Swap by swap through a minibinder for a YCII-related protein

The target is a YCII-related domain-containing protein from Nitrobacteraceae, and the binder is an 88-residue helical miniprotein. Every structure and binding outcome here is a computed prediction, and none comes from an experiment.

Target sequence: MLTVVRCLYRPGGADARLSIRDVHLEYMIANRNSLEQGGALMDEDGTVKGMFLILRGNRAEVDSLMANEPYTRAGLFEATTIECFDRFVPHADPRFLEKLLIAAREWIAMNLRNTCSRV

Starting binder: GEPTEEEVEKAFDKQYEAVEEYVEKYKKAKSKEEKYAVLIEYHKKQRPVFKKAFKAYRYLEKKGKVSPKLAKKHKKLQEARRLLGGGF

Folding the sequences together gives this model.
Amino acid sequence: MLTVVRCLYRPGGADARLSIRDVHLEYMIANRNSLEQGGALMDEDGTVKGMFLILRGNRAEVDSLMANEPYTRAGLFEATTIECFDRFVPHADPRFLEKLLIAAREWIAMNLRNTCSRV
Amino acid sequence: GEPTEEEVEKAFDKQYEAVEEYVEKYKKAKSKEEKYAVLIEYHKKQRPVFKKAFKAYRYLEKKGKVSPKLAKKHKKLQEARRLLGGGF
């Protein structure tokens, strides 16, 4: 189970994080087994505006991890979005998208035969 | 006027020097409060300069006028800025 977390700093939050960035990084290191991917969200000019994580865990596990996350505890984010995530790309099968296309085409063909699909 | 590659390169070199200066100030600071003040000063002084240079770099990139040398300097600068909180 993967869960996406997207956090946006409130005005001044990016600067304020600098006083506890060490505590935040220690927390991320302590929880590295839960980190699938992560990075900074930035404006087009390279100014940091937020944090983006893909975490291993169900929604309840991720909610708990984020409740203890230092920037979150310090109230630095104006918005946080948490969503379940089914990752198609990258995939271990390099032809995964092609197989999905074939399956989708077959499903559409079956639904064009409405009497068969509704029975 | 329109930015030139030489102008952006000079701006990146100057910004890299500022990163080195503030990294040394950070190392010399004794307390958490002093270290925080160094970081805030860096970002306050450098943010408008960085934004201007990055905008000029993006203009050159859109026009296909970024040499491999300039692209390498841009990458090196971005990596160095992460030490002072220019990232995650």

The starting design meets the target mainly through its second helix and its C-terminal tail. Early in that helix, binder Lys32 and Arg47 form salt bridges with target Asp22 and Asp15, respectively. Between them, binder Tyr36, Leu39, Ile40 and His43 cover a helical patch made of target Asp15, Leu18 and Ser19. Farther along, binder Phe50, Lys51 and Phe54 lie against an acidic target loop that includes Glu44, Asp45 and Gly46.

Toward the tail, the binder's backbone hydrogen-bonds to target Arg17 and Arg21, and its last residue, Phe88, settles among target Met28, Gly39, Met51 and Leu53. Each round applies one or more swaps to the reference, meaning the best binder so far.

Round 1. K32Y and R47N replace the binder residues that pair with target Asp22 and Asp15. Predicted binding is far weaker, and the reference stands. No reliable bound arrangement emerges. Removing positive charges that face aspartates is a plausible cause, although the damage cannot be divided between the swaps.

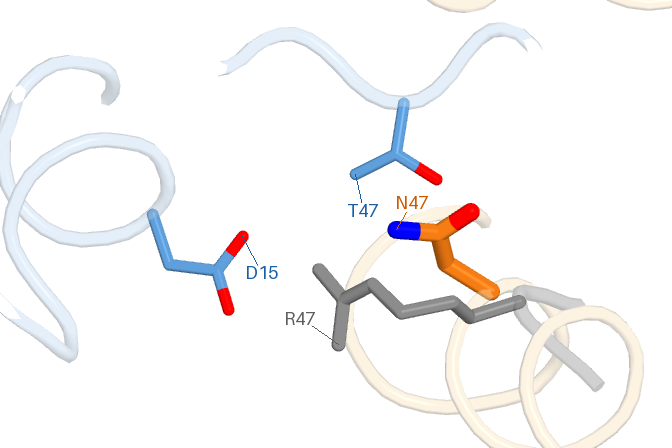
R47N is shown near target Asp15 and Thr47, with the old side chain gray, the new one orange and target residues blue. The close-ups each come from a single predicted structure, whose polar contacts are dashed; the text goes by what most predictions agree on, which may be fewer bonds.

Round 2. F54L shrinks a binder side chain that rests on target Glu44 and Asp45. The variant scores level with the reference and is not kept. Leucine only grazes the loop, and binder Phe50 loses its contact with target Gly46, which suggests that this packing contributes little at this stage.

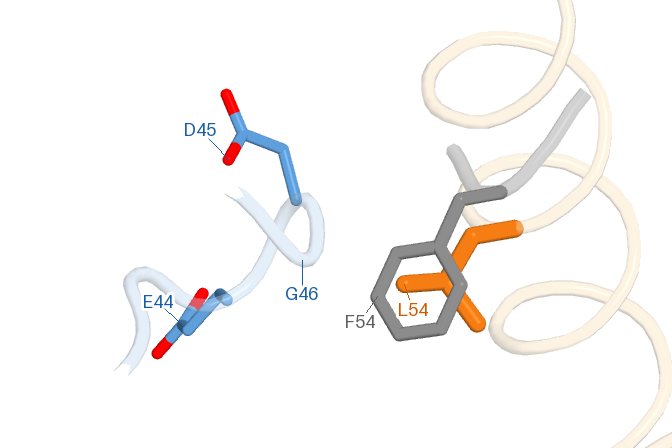
F54L is shown beside target Glu44, Asp45 and Gly46.

Round 3. F54K puts a charge at that same position, while G87Y enlarges a tail glycine whose backbone bonds to target Arg17. The pair underperforms badly in silico and is dropped. The binder can no longer be placed with confidence. A bulky ring may disturb the tail, but the lysine could also be responsible.

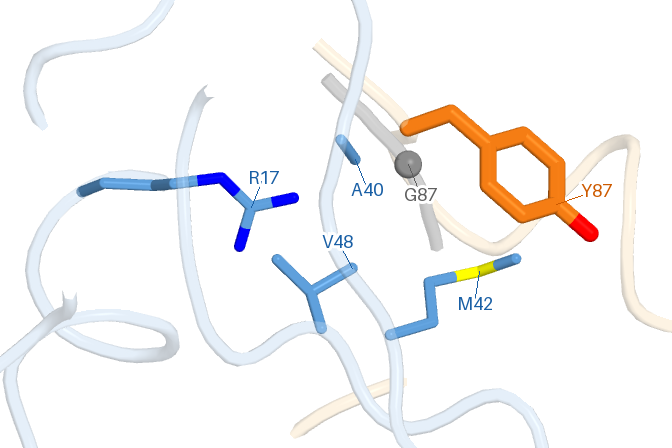
G87Y is shown with target Arg17, Ala40, Met42 and Val48.

Round 4. E33K reverses the charge of a second-helix residue with no lasting target contact. Predicted binding is essentially unchanged, so the reference stays. The lysine finds no partner either, and a charge that does not engage the target probably matters little here.

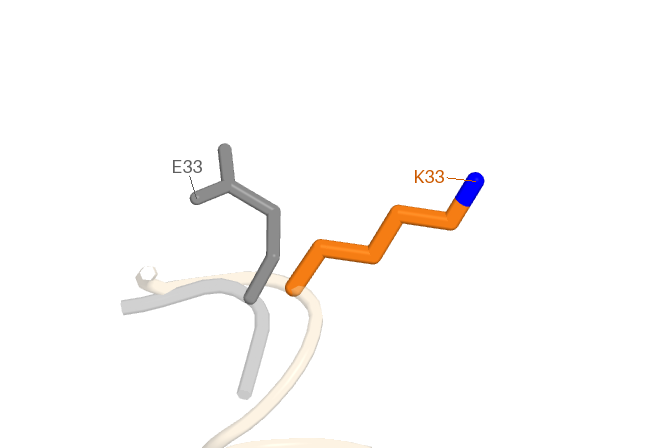
E33K is shown, with no target residue near enough to draw.

Round 5. Y36F removes the hydroxyl from the binder ring that lies on target Leu18 and Ser19. The modelled interface holds steady, and tyrosine is retained. Phenylalanine covers the same residues, so the hydroxyl appears dispensable.

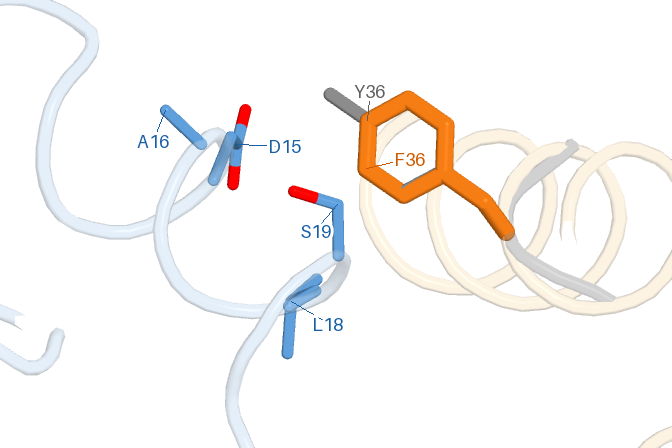
Y36F is shown against target Asp15, Ala16, Leu18 and Ser19.

Round 6. L39Y exchanges a binder leucine touching target Leu18 for a larger, more polar aromatic. The predicted loss is large, and the swap is discarded. Without a trustworthy pose there are no new contacts to read, but a rigid ring may simply not fit the space that leucine occupies.

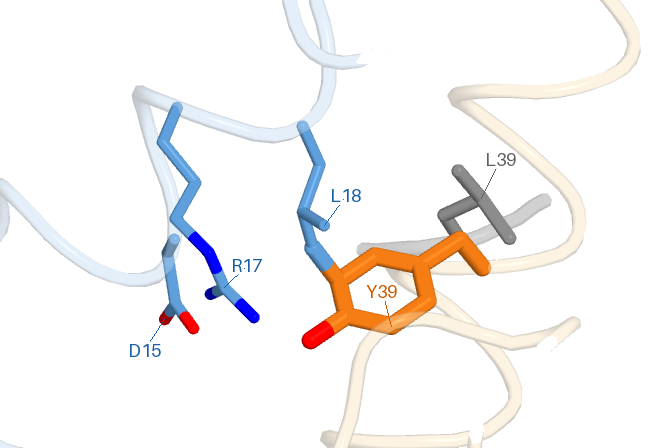
L39Y is shown near target Asp15, Arg17 and Leu18.

Round 7. Y36W enlarges the binder ring over target Leu18 and Ser19. It scores below the reference and is set aside. The docking becomes uncertain. Since phenylalanine is tolerated, the bulk of tryptophan is a likelier problem than the missing hydroxyl.

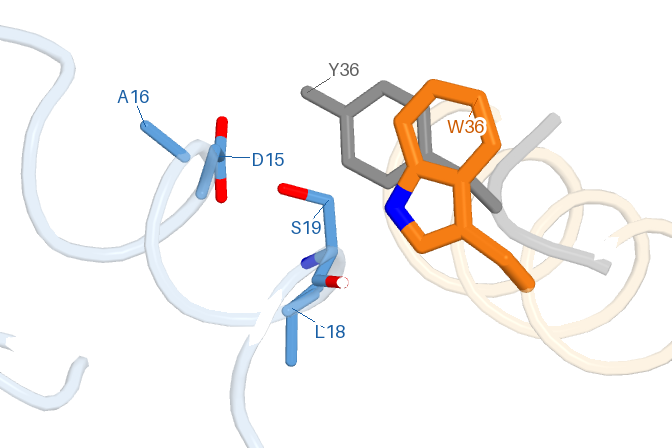
Y36W is shown with target Asp15, Ala16, Leu18 and Ser19.

Round 8. Y36D trades that same ring for a short, acidic side chain. Predicted binding is about the same, and the reference is unchanged. Aspartate still touches target Ser19, but neither it nor binder Leu39 packs against target Leu18. Binder Lys32 and Arg81 gain hydrogen bonds to the backbone of target Ser19 and Gly46, respectively, which may offset the lost packing.

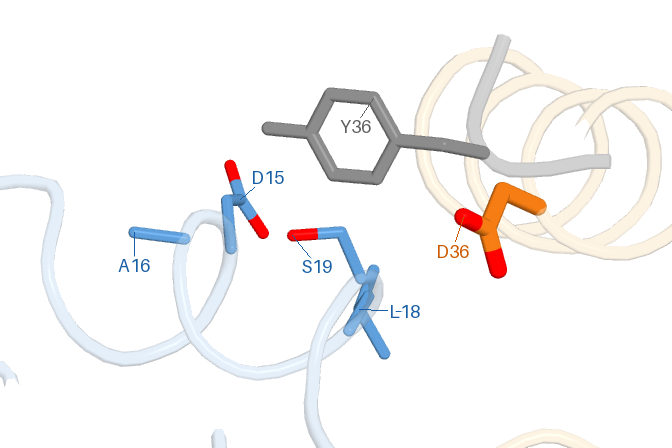
Y36D is shown beside target Asp15, Ala16, Leu18 and Ser19.

Round 9. G86N adds an amide side chain to a tail glycine that only brushes target Val48. The modelled interface improves, and this design becomes the reference. Binder Asn86 hydrogen-bonds to the backbone of target Gly46 and Val48, while binder Arg81 engages the backbone of target Asp45 and Gly46. An amide can both donate and accept hydrogen bonds, which suits an exposed loop. These gains apparently outweigh the contacts lost between binder Phe50 and target Gly46, and between binder Arg82 and target Arg21.

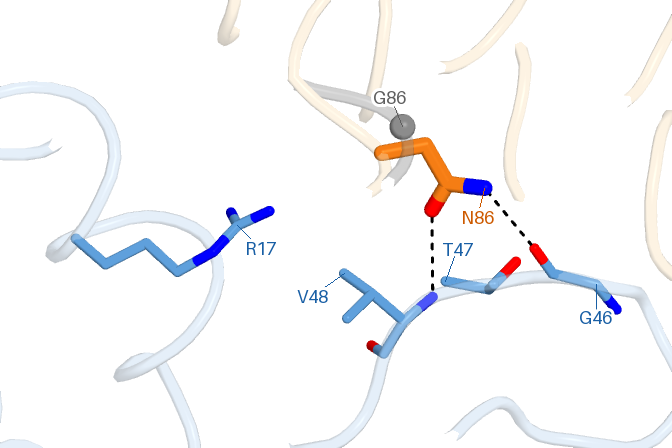
G86N is shown with target Arg17, Gly46, Thr47 and Val48.

Round 10. G87I puts a branched side chain on the neighbouring glycine, whose backbone bonds to target Arg17. Predicted binding is weaker, so glycine stays. Isoleucine keeps that bond and leans on target Arg21, but binder Arg81 loses contacts with target Asp45, Gly46 and Thr47. A stiffer tail may shift how the binder meets the loop.

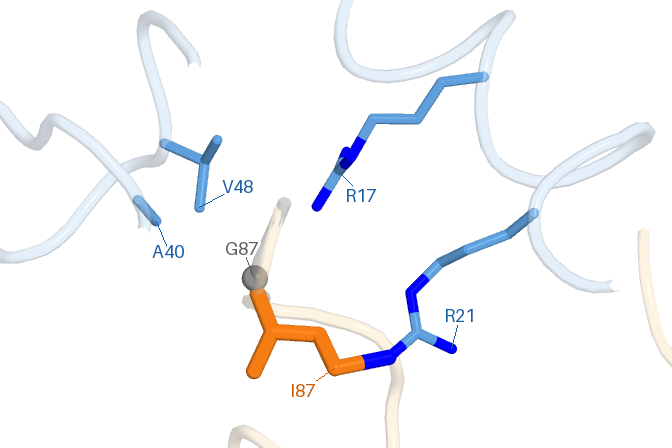
G87I is shown among target Arg17, Arg21, Ala40 and Val48.

Round 11. R58M removes the charge from a second-helix arginine that just reaches target Glu44. The variant scores far below the reference and is rejected. Methionine makes similarly faint contact, while binder Arg81 lets go of target Asp45 and Gly46. New salt bridges from binder Lys51 and Lys62 to the loop do not compensate. The local contacts hardly explain so large an effect, though longer-range attraction to the acidic loop may matter.

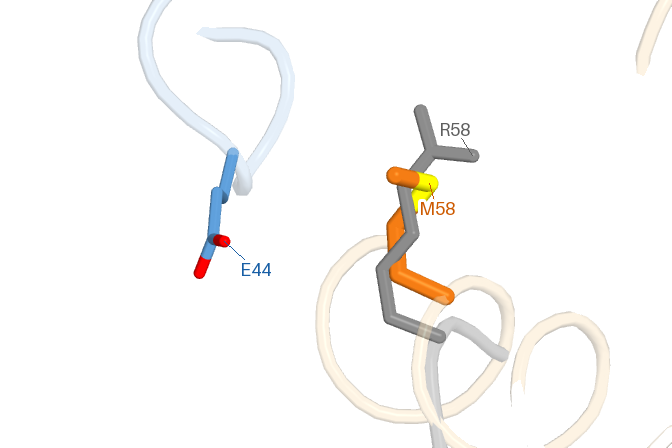
R58M is shown next to target Glu44.

Round 12. Y36L alters the residue over target Leu18 and Ser19, and F88Q replaces the terminal ring nestled among target His24, Met28, Gly39, Ala40 and Met51. Together they bring a predicted loss and are not kept. Leucine preserves the contacts at its position, although binder Leu39 and Ile40 lose theirs. Glutamine bonds to target His24 and, through its backbone, Tyr71, but packs only against Met51. Poorer filling of this largely hydrophobic pocket is a reasonable suspect, though neither swap is isolated.

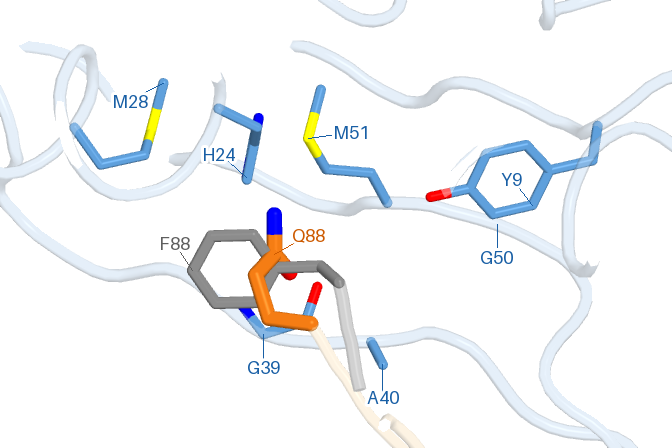
F88Q is shown with target residues including His24, Met28, Gly39, Ala40 and Met51.

Round 13. H74K changes a third-helix residue that has no persistent contact with the target. Predicted binding is much stronger, and the swap joins G86N in the reference. Lysine makes no steady contact either, yet binder Arg58 now packs against target Glu44 and forms salt bridges with Glu44 and Asp45. The benefit therefore seems indirect, perhaps through adjusted helix packing or added positive charge favoring the acidic loop.

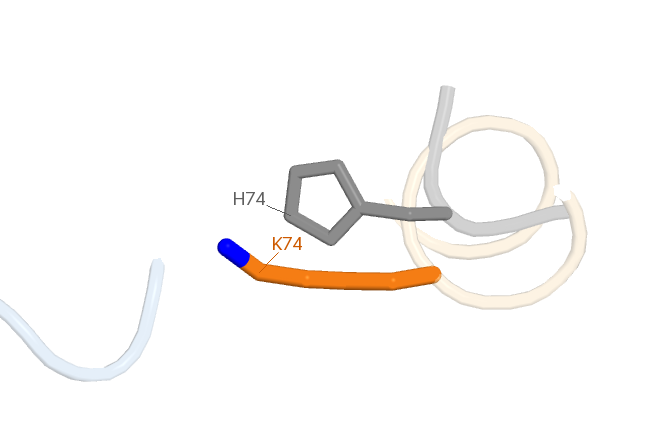
H74K is shown, with no target residue close enough to appear.

Round 14. V19I in the binder's first helix and K75A in its third both alter residues without stable target contacts. The pair outperforms the reference in silico, and both are carried forward. Neither new residue engages the target, but binder Asn86 now also packs against target Val48. Isoleucine might improve internal packing and alanine favors helices, though their separate effects are unknown.

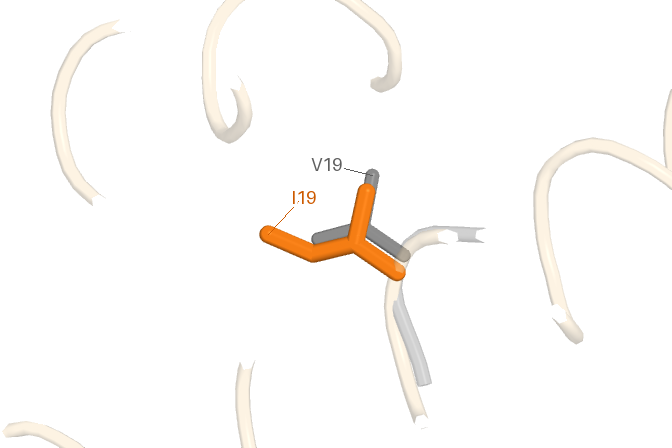
V19I is shown, with no target residue within drawing range.

Round 15. K32R changes the binder's partner for target Asp22, and Y36R replaces the ring on target Leu18 and Ser19. The modelled interface deteriorates, leaving the reference in place. Binder Arg32 keeps the salt bridge and adds a bond to the backbone of target Ser19, while binder Arg36 packs against that serine alone. Binder His43 gains packing, but Ile40, Phe54 and Asn86 each lose some. The arginines may together nudge the binder out of its best fit.

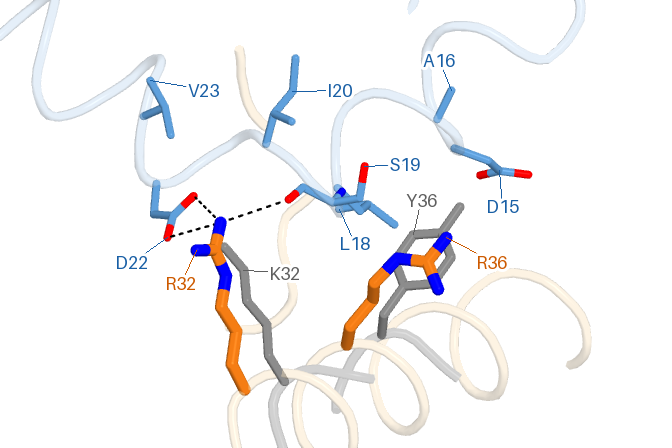
Y36R and K32R are shown with target residues including Leu18, Ser19 and Asp22.

Round 16. F50W enlarges a binder ring in glancing contact with target Asp45. The result is a predicted loss, and phenylalanine remains. Tryptophan engages the aspartate no better, and binder Lys51, Phe54 and Arg58 each give up some contact with the loop. The extra bulk probably unsettles these neighbours.

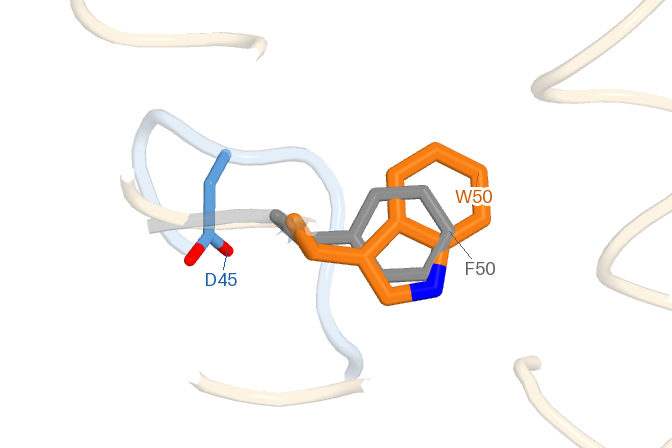
F50W is shown beside target Asp45.

Round 17. R81W replaces the binder arginine that hydrogen-bonds to target Thr47 and to the backbone of Asp45 and Gly46. Predicted binding is far weaker, and the swap is dropped. Tryptophan merely skims target Thr47, and binder Arg58 loses its packing and salt bridge with target Glu44. Although some contacts appear elsewhere, a neutral ring seems unable to replace arginine's charge and its fan of hydrogen-bond donors.

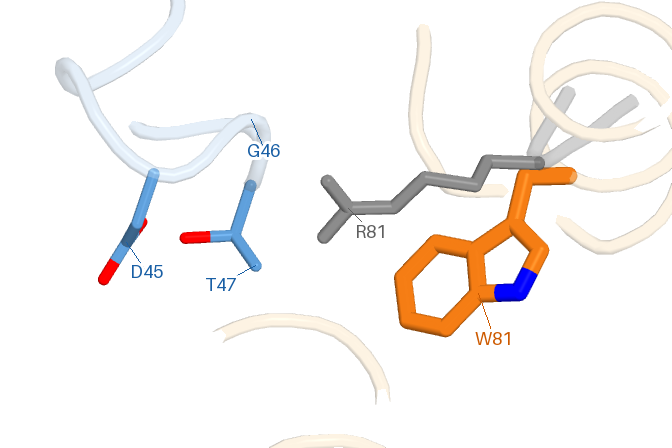
R81W is shown with target Asp45, Gly46 and Thr47.

Round 18. I40V shortens the binder side chain resting on target Asp15, and G85A adds a methyl group to a tail glycine whose backbone bonds to target Arg17. The design scores far below the reference and is not adopted. No dependable pose is found. The tail may need a backbone shape that glycine adopts easily, or the lost packing may matter, and this round cannot tell which.

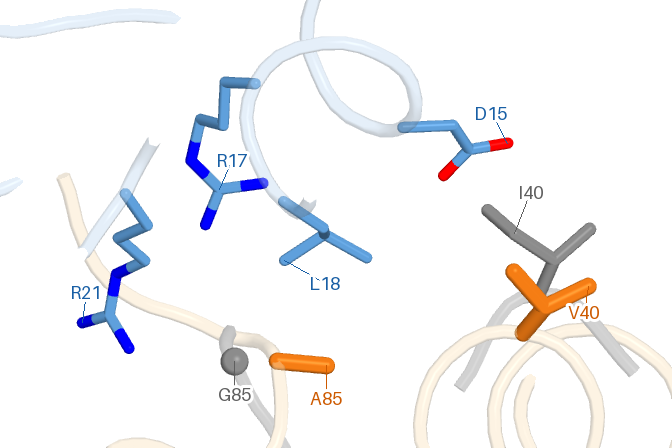
G85A and I40V are shown with target Asp15, Arg17, Leu18 and Arg21.

The best design is the reference from round 14, which carries V19I, H74K, K75A and G86N. Its predicted binding is far stronger than that of the start, and its interface is modelled with confidence.

Final binder: GEPTEEEVEKAFDKQYEAIEEYVEKYKKAKSKEEKYAVLIEYHKKQRPVFKKAFKAYRYLEKKGKVSPKLAKKKAKLQEARRLLGNGF

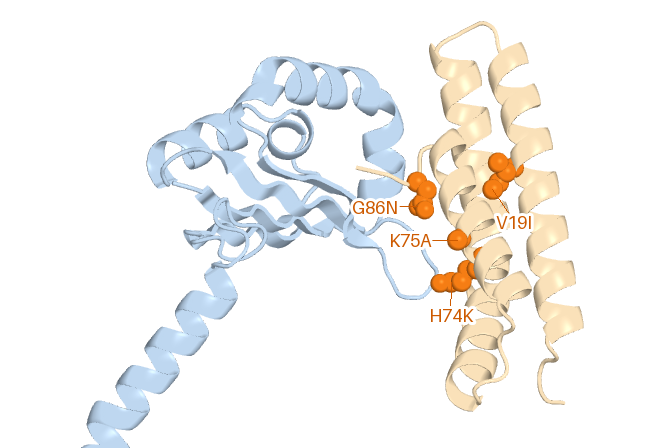
The whole final complex is shown with the target pale blue, the binder pale orange and side chains that differ from the start as orange spheres.

The predictions favor a binder that offers positive charge and hydrogen bonds to the target loop from Glu44 to Val48. Binder Arg58 pairs with the loop's acids, while Gln78, Arg81 and Asn86 bond to its backbone. Away from the interface, binder Lys74 helps, as does the combination of Ile19 and Ala75.

Along the target's helical patch, the favored design keeps binder Lys32 and Arg47 opposite aspartates, with the aliphatic Leu39 and Ile40 between them. In its tail, Gly85 and Gly87 present their backbone to target Arg17, and binder Phe88 fills the pocket around target Met28 and Met51. Of these, only positions 39 and 87 are tested alone, so the others are less certain. Binder positions 33, 36 and 54 tolerate some change.

The predictions argue against trading binder Arg58 or Arg81 for hydrophobic residues, enlarging the remaining tail glycines, or introducing bulkier aromatics at binder positions 36, 39 and 50.